Q: The target is an HD domain-containing protein from Pseudomonas: MNRKQDFYPQALAIAEELYAHKFRSGGKRPYIEHPLMLVEILRAHGFDDDDLLCGAILHDGIEENDHNQALVARLAKRCPVRVFNLLLEVTDAPGLAREARRQEQIDRAHGYTRSAALIRLADKLANMHDILSDPPKWAPKHILSYSEFAMRVVEICRPAAPGLADECKMVFEQIEARYTKPVMPEISSQSPS

The starting minibinder is: SAREVLIEQIKSTPVFLEEFIEILEEDDNIEENLKKLKAYLKFMGYNLPKEADRAIEEEKEKK

Backbone model:
């Protein structure tokens, strides 16, 4: 009868362990605020399935702990199978340089379950909101590069939640407006001779 | 059994799999734990998913 009991309270407790003493870029906000924002975004859009929310709260846990294999085994023990499988779906492979890691995420996005796609949409929305509200100390070209990568994942995941993907696009357009250099009517250094 | 063959093949892999095998052999959740092992093997790029599939099917037949 109760085959699908809520695991989220236990998943939240696990997340508090996984993200303990960790901070977002800038060093001031506890890391757990990020996966909590994913949960808030998903609930606000009417997605409240327990497995989904557990995946969202845990989604960075392996990556933020350096893909420690003993930790992964403990997660397998503590999590229901659907939660553990979802977590692995949304965990990037270890040991890849940034460009390869981004491309791997894009490639894998084509095969996501609906729950994995929803987590990625929420993740990209949360990260792009952070760029607007608490920008990283990155050059504008790196902010734009990340945001363009994020939108590639968003567009692949769009069928899972078109309205959420539209929100991602609106935030992306705000990032573009803020960080794209205005067109200069006179650029003497580019006047060919 | 397919489970025993799978476990034997896994023992030739990296060290951390021993702890994973111990957890996944628990009787309470044998089928579920085998599904977790399959997912982890795939995530790590091992070529043992077929053996995991067979082991999972054998556990289903016991029910």
């Amino acid at each position: 009868m109760n085959r699908k009991q809520d695991f989220y309270p236990q998943a939240l407790a696990i997340a508090e362990e996984l993200y303990a003493h960790k901070f977002r870029s800038g060093g001031k906000r506890p890391y757990i605020e990020h996966p909590l924002m994913l949960v808030e975004i998903l609930r606000a859009h009417g997605f409240d399935d327990d497995d989904l929310l557990c995946g969202a709260i845990l989604h960075d846990g392996i990556e933020e702990n350096d893909h420690n294999q003993a930790l992964v085994a403990r997660l397998a023990k503590r999590c229901p199978v659907r939660v553990f499988n979802l977590l692995l779906e949304v965990t990037d492979a270890p040991g890849l340089a940034r460009e390869a890691r981004r491309q791997e995420q894009i490639d894998r996005a084509h095969g996501y379950t609906r729950s994995a796609a929803l987590i990625r949409l929420a993740d990209k929305l949360a990260n792009m909101h952070d760029i607007l509200s608490d920008p990283p100390k990155w050059a504008p070209k790196h902010i734009l590069s990340y945001s363009e990568f994020a939108m590639r994942v968003v567009e692949i995941c769009r069928p899972a939640a078109p309205g959420l993907a539209d929100e991602c696009k609106m935030v992306f357009e705000q990032i573009e407006a803020r960080y794209t250099k205005p067109v200069m009517p006179e650029i003497s250094s580019q006047s060919p001779s | 059994s397919a489970r025993e063959v799978l476990i034997e093949q896994i023992k030739s892999t990296p060290v951390f799999l021993e702890e994973f095998i111990e957890i996944l052999e628990e009787d309470d959740n044998i089928e579920e734990n085998l599904k977790k092992l399959k997912a982890y093997l795939k995530f790590m790029g091992y070529n043992l998913p077929k053996e995991a599939d067979r082991a999972i099917e054998e556990e289903k037949e016991k029910k």

A: All structures and outcomes here are computed, with nothing measured.

Q: What happens with F43I, M44S and R54K?

A: The variant scores far below the starting design, with no reliable predicted placement. In the binder's third helix, Phe43 originally rests against target His67, Leu88 and Thr91, while Met44 only grazes Gln69. Binder Arg54 has no consistent contact. Losing the broad aromatic ring may matter, but the three mutations cannot be separated.

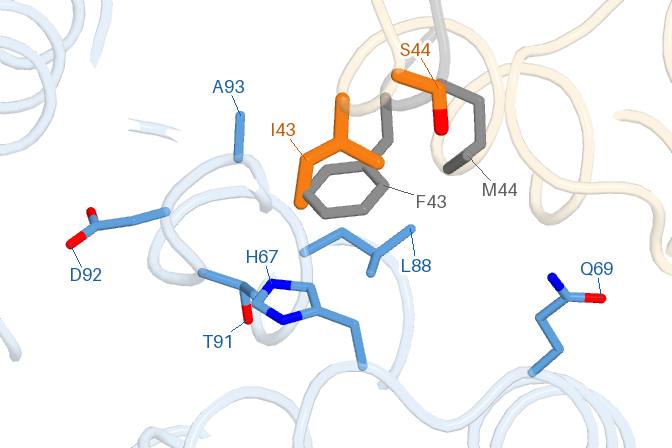
F43I and M44S near target His67, Gln69, Leu88 and Thr91, with old side chains gray, new ones orange and target residues blue. These views use one predicted model apiece and draw its polar contacts as dashes; the text goes by what most predictions agree on, which may be fewer bonds.

Q: And F20L with E32V?

A: Computed binding drops sharply, and the docking becomes uncertain. Phe20, in the binder's second helix, covers a nonpolar target patch of Val72, Ala73, Ala76 and Phe84, which the smaller leucine may fill poorly. Binder Glu32, which leans on target Val81, could also contribute.

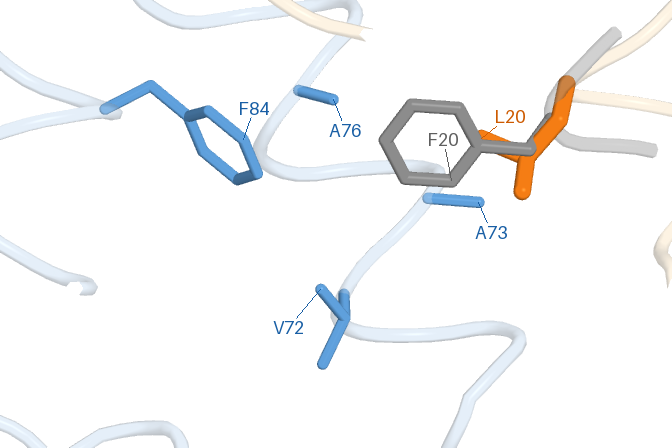
F20L beside target Val72, Ala73, Ala76 and Phe84.

Q: How do I23L, K35I and A39S fare?

A: They score above the starting design, making this the current lead. In the binder's second helix, Leu23 keeps contact with target Lys77 and trades Ala73 for Ala76. In the third, Ile35 settles against target Val81, which lysine only brushed, and Ser39's hydroxyl adds a hydrogen bond to Asn85. Both pairings make chemical sense, though the credit is shared among all three mutations.

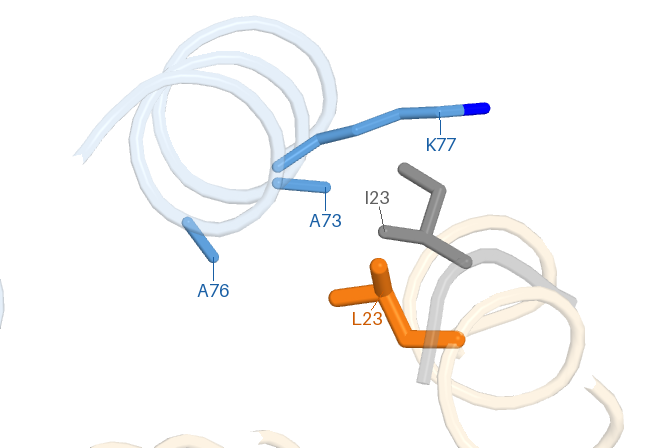
I23L with target Ala73, Ala76 and Lys77.

Q: What about I35V, K36Y and Y40H?

A: This round scores far below the current lead and yields no trustworthy complex. Lys36, in the binder's third helix, normally hydrogen-bonds to the backbone of target Ala76 and Cys79, and tyrosine probably cannot mimic its flexible, amine-tipped chain. The other mutations shrink side chains facing target Val81 and Val72, so the cause is unclear.

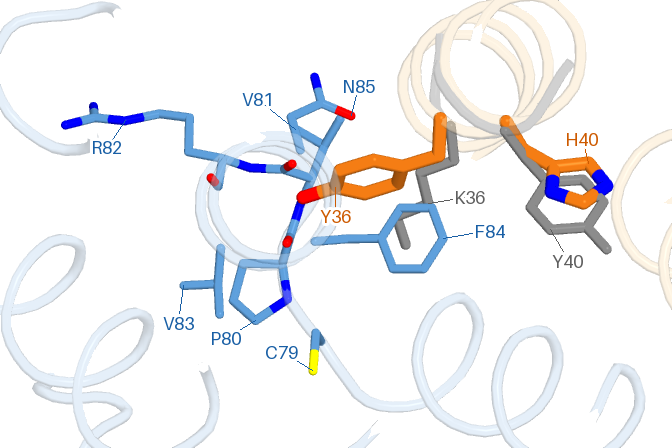
K36Y and Y40H laid onto the earlier design's pose, near target Cys79, Val81 and Phe84.

Q: What comes of F20I, E26D and K36A?

A: Computed binding goes down steeply, with no dependable arrangement to inspect. The binder loses its ring against target Ala73 and Ala76, shortens the loop glutamate that forms a salt bridge with target Lys77, and gives up the amine of its own Lys36. Any of these could be costly.

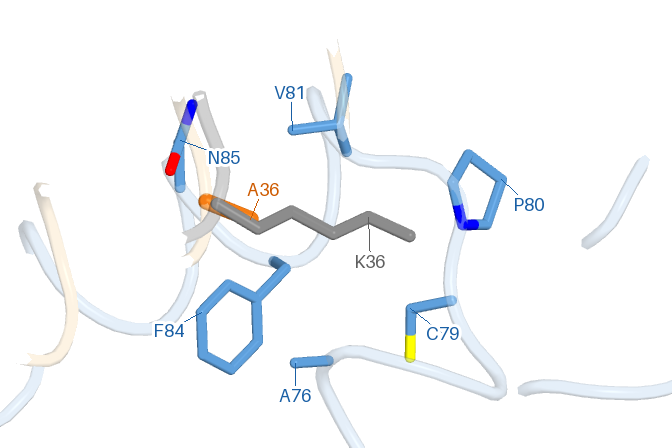
K36A near target Ala76, Cys79, Val81 and Phe84.

Q: Does F16K change anything?

A: It scores about level with the current lead and is not kept. Either side chain in this binder loop only skims target Gln69, so there seems little to lose. Added contacts from binder Phe20 to target Val72 and binder Tyr40 to target Leu88 bring no clear benefit.

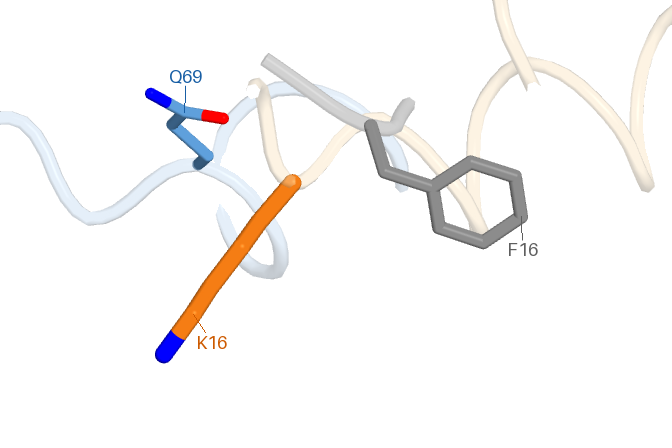
F16K beside target Gln69.

Q: How about E19M with S39I?

A: The pair scores far below the current lead, and its position on the target is uncertain. Glu19, in the binder's second helix, had lain against target Ala70 and Ala73. Isoleucine at binder position 39 cannot form serine's hydrogen bond to target Asn85 and adds bulk, a plausible but untested explanation.

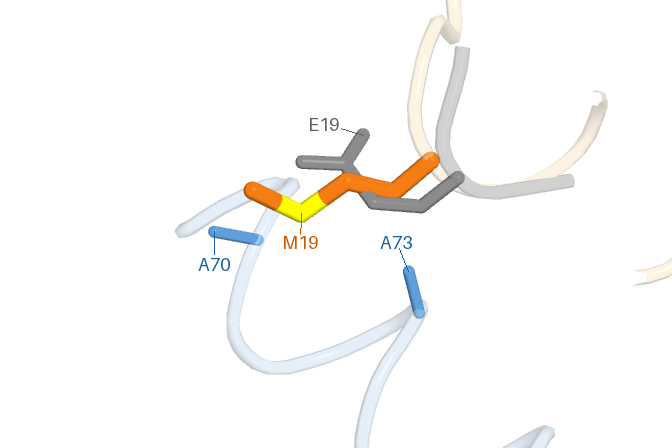
E19M near target Ala70 and Ala73.

Q: What do L17F, S39N and F43Y do?

A: Computed binding goes down. Binder Phe17 has less contact with target Gln69 than leucine had, while Asn39 retains the hydrogen bond to target Asn85. Binder Tyr43 stays against target Leu88 and Thr91, swaps Asp92 for Pro94 and hydrogen-bonds to His67. An added hydrogen bond evidently does not guarantee a better prediction.

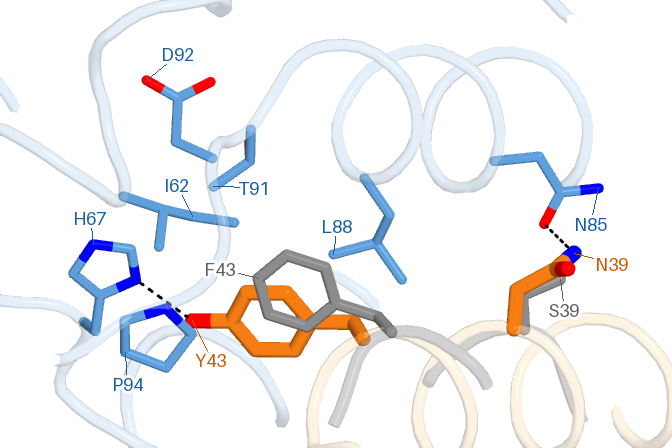
F43Y and S39N with target His67, Asn85, Leu88, Thr91 and Pro94.

Q: And E19Y?

A: Computed binding is essentially unchanged, so the current lead stays. Binder Tyr19 keeps glutamate's contacts with target Ala70 and Ala73 and also reaches Gln69. The negative charge appears dispensable here, and the larger surface offers no clear advantage.

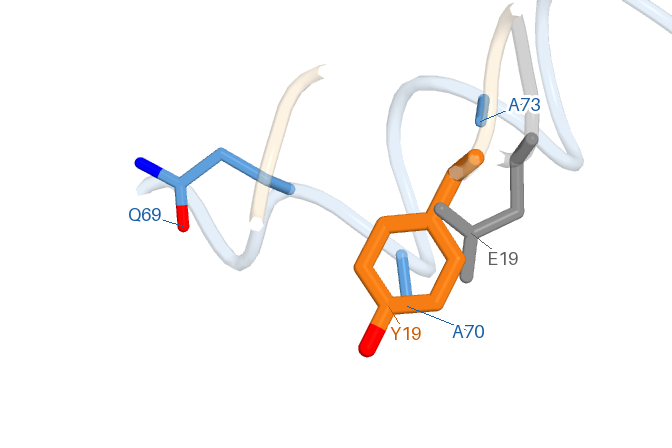
E19Y with target Gln69, Ala70 and Ala73.

Q: What follows from V15I, F16Y and S39T?

A: The variant scores on a par with the current lead and is set aside. In the binder's loop, Ile15 remains marginal to target Gln69, and Tyr16 has no lasting contact. Binder Thr39 preserves the hydrogen bond to target Asn85 and also nestles against Leu88, suggesting that either small hydroxyl side chain fits.

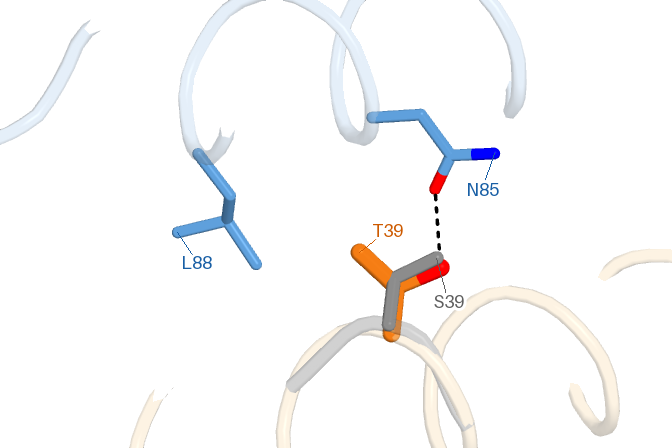
S39T beside target Asn85 and Leu88.

Q: What does K36I do?

A: It sends computed binding far down. Binder Ile36 still touches target Ala76, Val81 and Phe84, but cannot donate lysine's hydrogen bonds to the backbone of Ala76 and Cys79. Binder Phe20 also loses contact with target Ala76. This single mutation suggests that lysine's amine matters, plausibly by satisfying carbonyl oxygens exposed at the end of a target helix. That also fits the rounds containing K36Y and K36A.

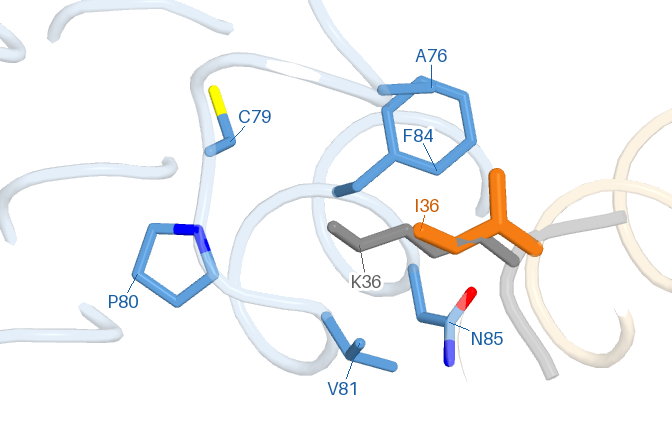
K36I with target Ala76, Cys79, Val81 and Phe84.

Q: And F20W?

A: It scores above the current lead and replaces it. Binder Trp20 keeps target Ala73 and Ala76 and reaches Phe84, which phenylalanine no longer touched in the previous lead. Although binder Glu19 loses target Ala70, the larger ring probably fills this nonpolar patch better, consistent with the poor predictions for variants carrying leucine or isoleucine here.

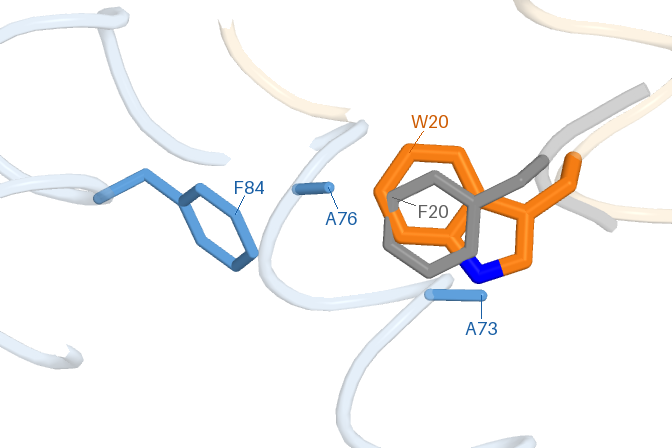
F20W with target Ala73, Ala76 and Phe84.

Q: How do I35E, S39A and F43Q turn out?

A: Together they score far below the current lead. Binder Glu35 only brushes target Val81, where isoleucine sat snugly, and Ala39 loses the hydrogen bond to target Asn85. Binder Gln43 still meets target Leu88 and hydrogen-bonds to the backbone of Thr91, but lacks the ring. The new bond apparently cannot offset the combined losses.

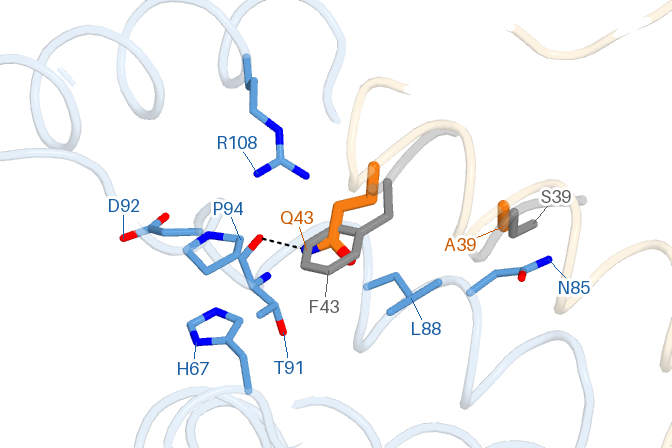
F43Q and S39A near target Asn85, Leu88 and Thr91.

Q: What about S12K with F16K?

A: Computed binding goes up, and both join the current lead. Binder Lys16 now lies against target Gln69 and hydrogen-bonds to it through its own backbone, as does binder Pro14. Binder Glu22 gains a salt bridge to target Lys77 and Glu19 shifts from target Ala73 to Ala70, while binder Leu17 leaves Gln69.

Lys12, in the binder's first helix, has no stable target contact. Since F16K alone made no clear difference earlier, the loop's new fit may depend on Lys12 or on the Trp20 now present.

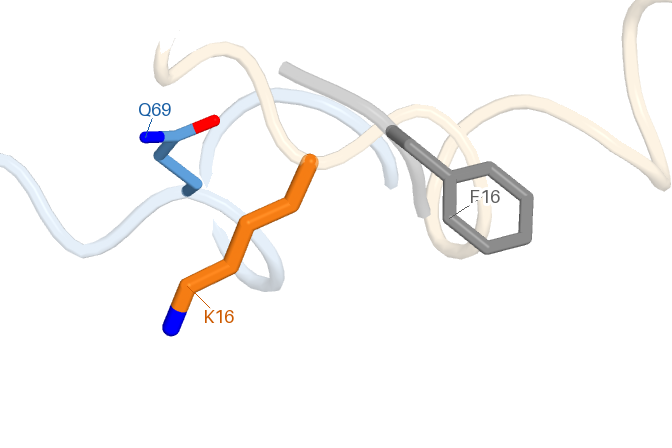
F16K next to target Gln69.

Q: What is the effect of E19D?

A: It scores about the same as the current lead and is not adopted. The shorter binder Asp19 still touches target Ala70. Binder Pro14 loses its hydrogen bond to target Gln69 and Lys16 no longer rests against that residue, so those contacts may contribute little individually.

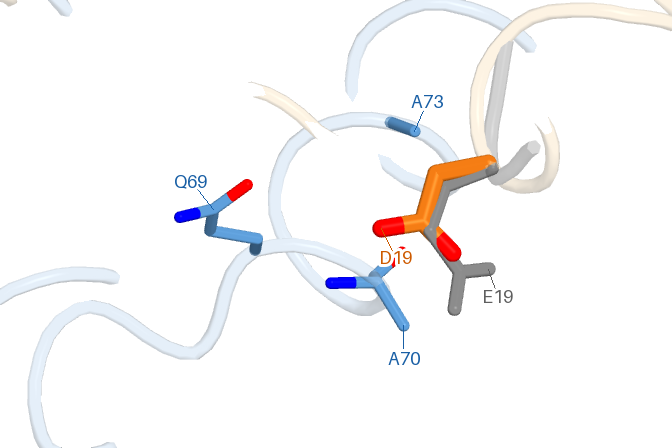
E19D near target Gln69, Ala70 and Ala73.

Q: And E19D together with E22L and I30A?

A: This combination scores above the current lead and takes its place. Binder Asp19 moves from target Ala70 to Ala73, Leu22 gives up glutamate's salt bridge to target Lys77, and binder Leu23 loses target Ala76. Binder position 30 has no regular contact before or after. E19D alone changed little, pointing to the other mutations or the combination, but the contacts do not explain the gain.

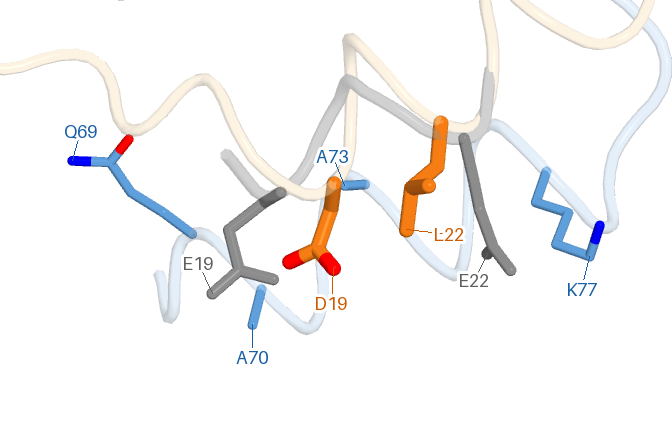
E19D and E22L near target Gln69, Ala70, Ala73 and Lys77.

Q: Which design comes out best overall?

A: That one, with a confidently predicted interface and computed binding far above the start. It carries S12K, F16K, E19D, F20W, E22L, I23L, I30A, K35I and A39S: SAREVLIEQIKKTPVKLEDWILLLEEDDNAEENLIKLKSYLKFMGYNLPKEADRAIEEEKEKK

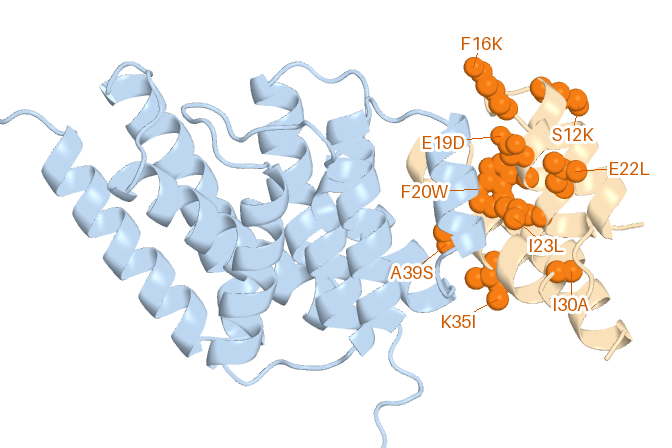
The final complex, with the target pale blue, the binder pale orange and side chains that differ from the start as orange spheres.

Q: What does this target want from a binder?

A: The predictions most clearly favor a large aromatic at binder position 20, preferably tryptophan, over target Ala73, Ala76 and Phe84, and lysine at 36 to reach the backbone of target Ala76 and Cys79.

With less direct evidence, they favor a nonpolar side chain at binder position 35 against target Val81, serine or threonine at 39 for target Asn85, and the rings of binder Tyr40 and Phe43 around target Leu88. Binder Leu23 and Glu26 meet target Lys77, and the binder's loop backbone meets target Gln69, though none is shown to be essential. Binder position 19 accepts glutamate, aspartate or tyrosine.

The predictions argue against replacing binder Lys36, shrinking the rings at 20 or 43, or removing the hydrogen-bonding group at 39, although only the first is tested in isolation.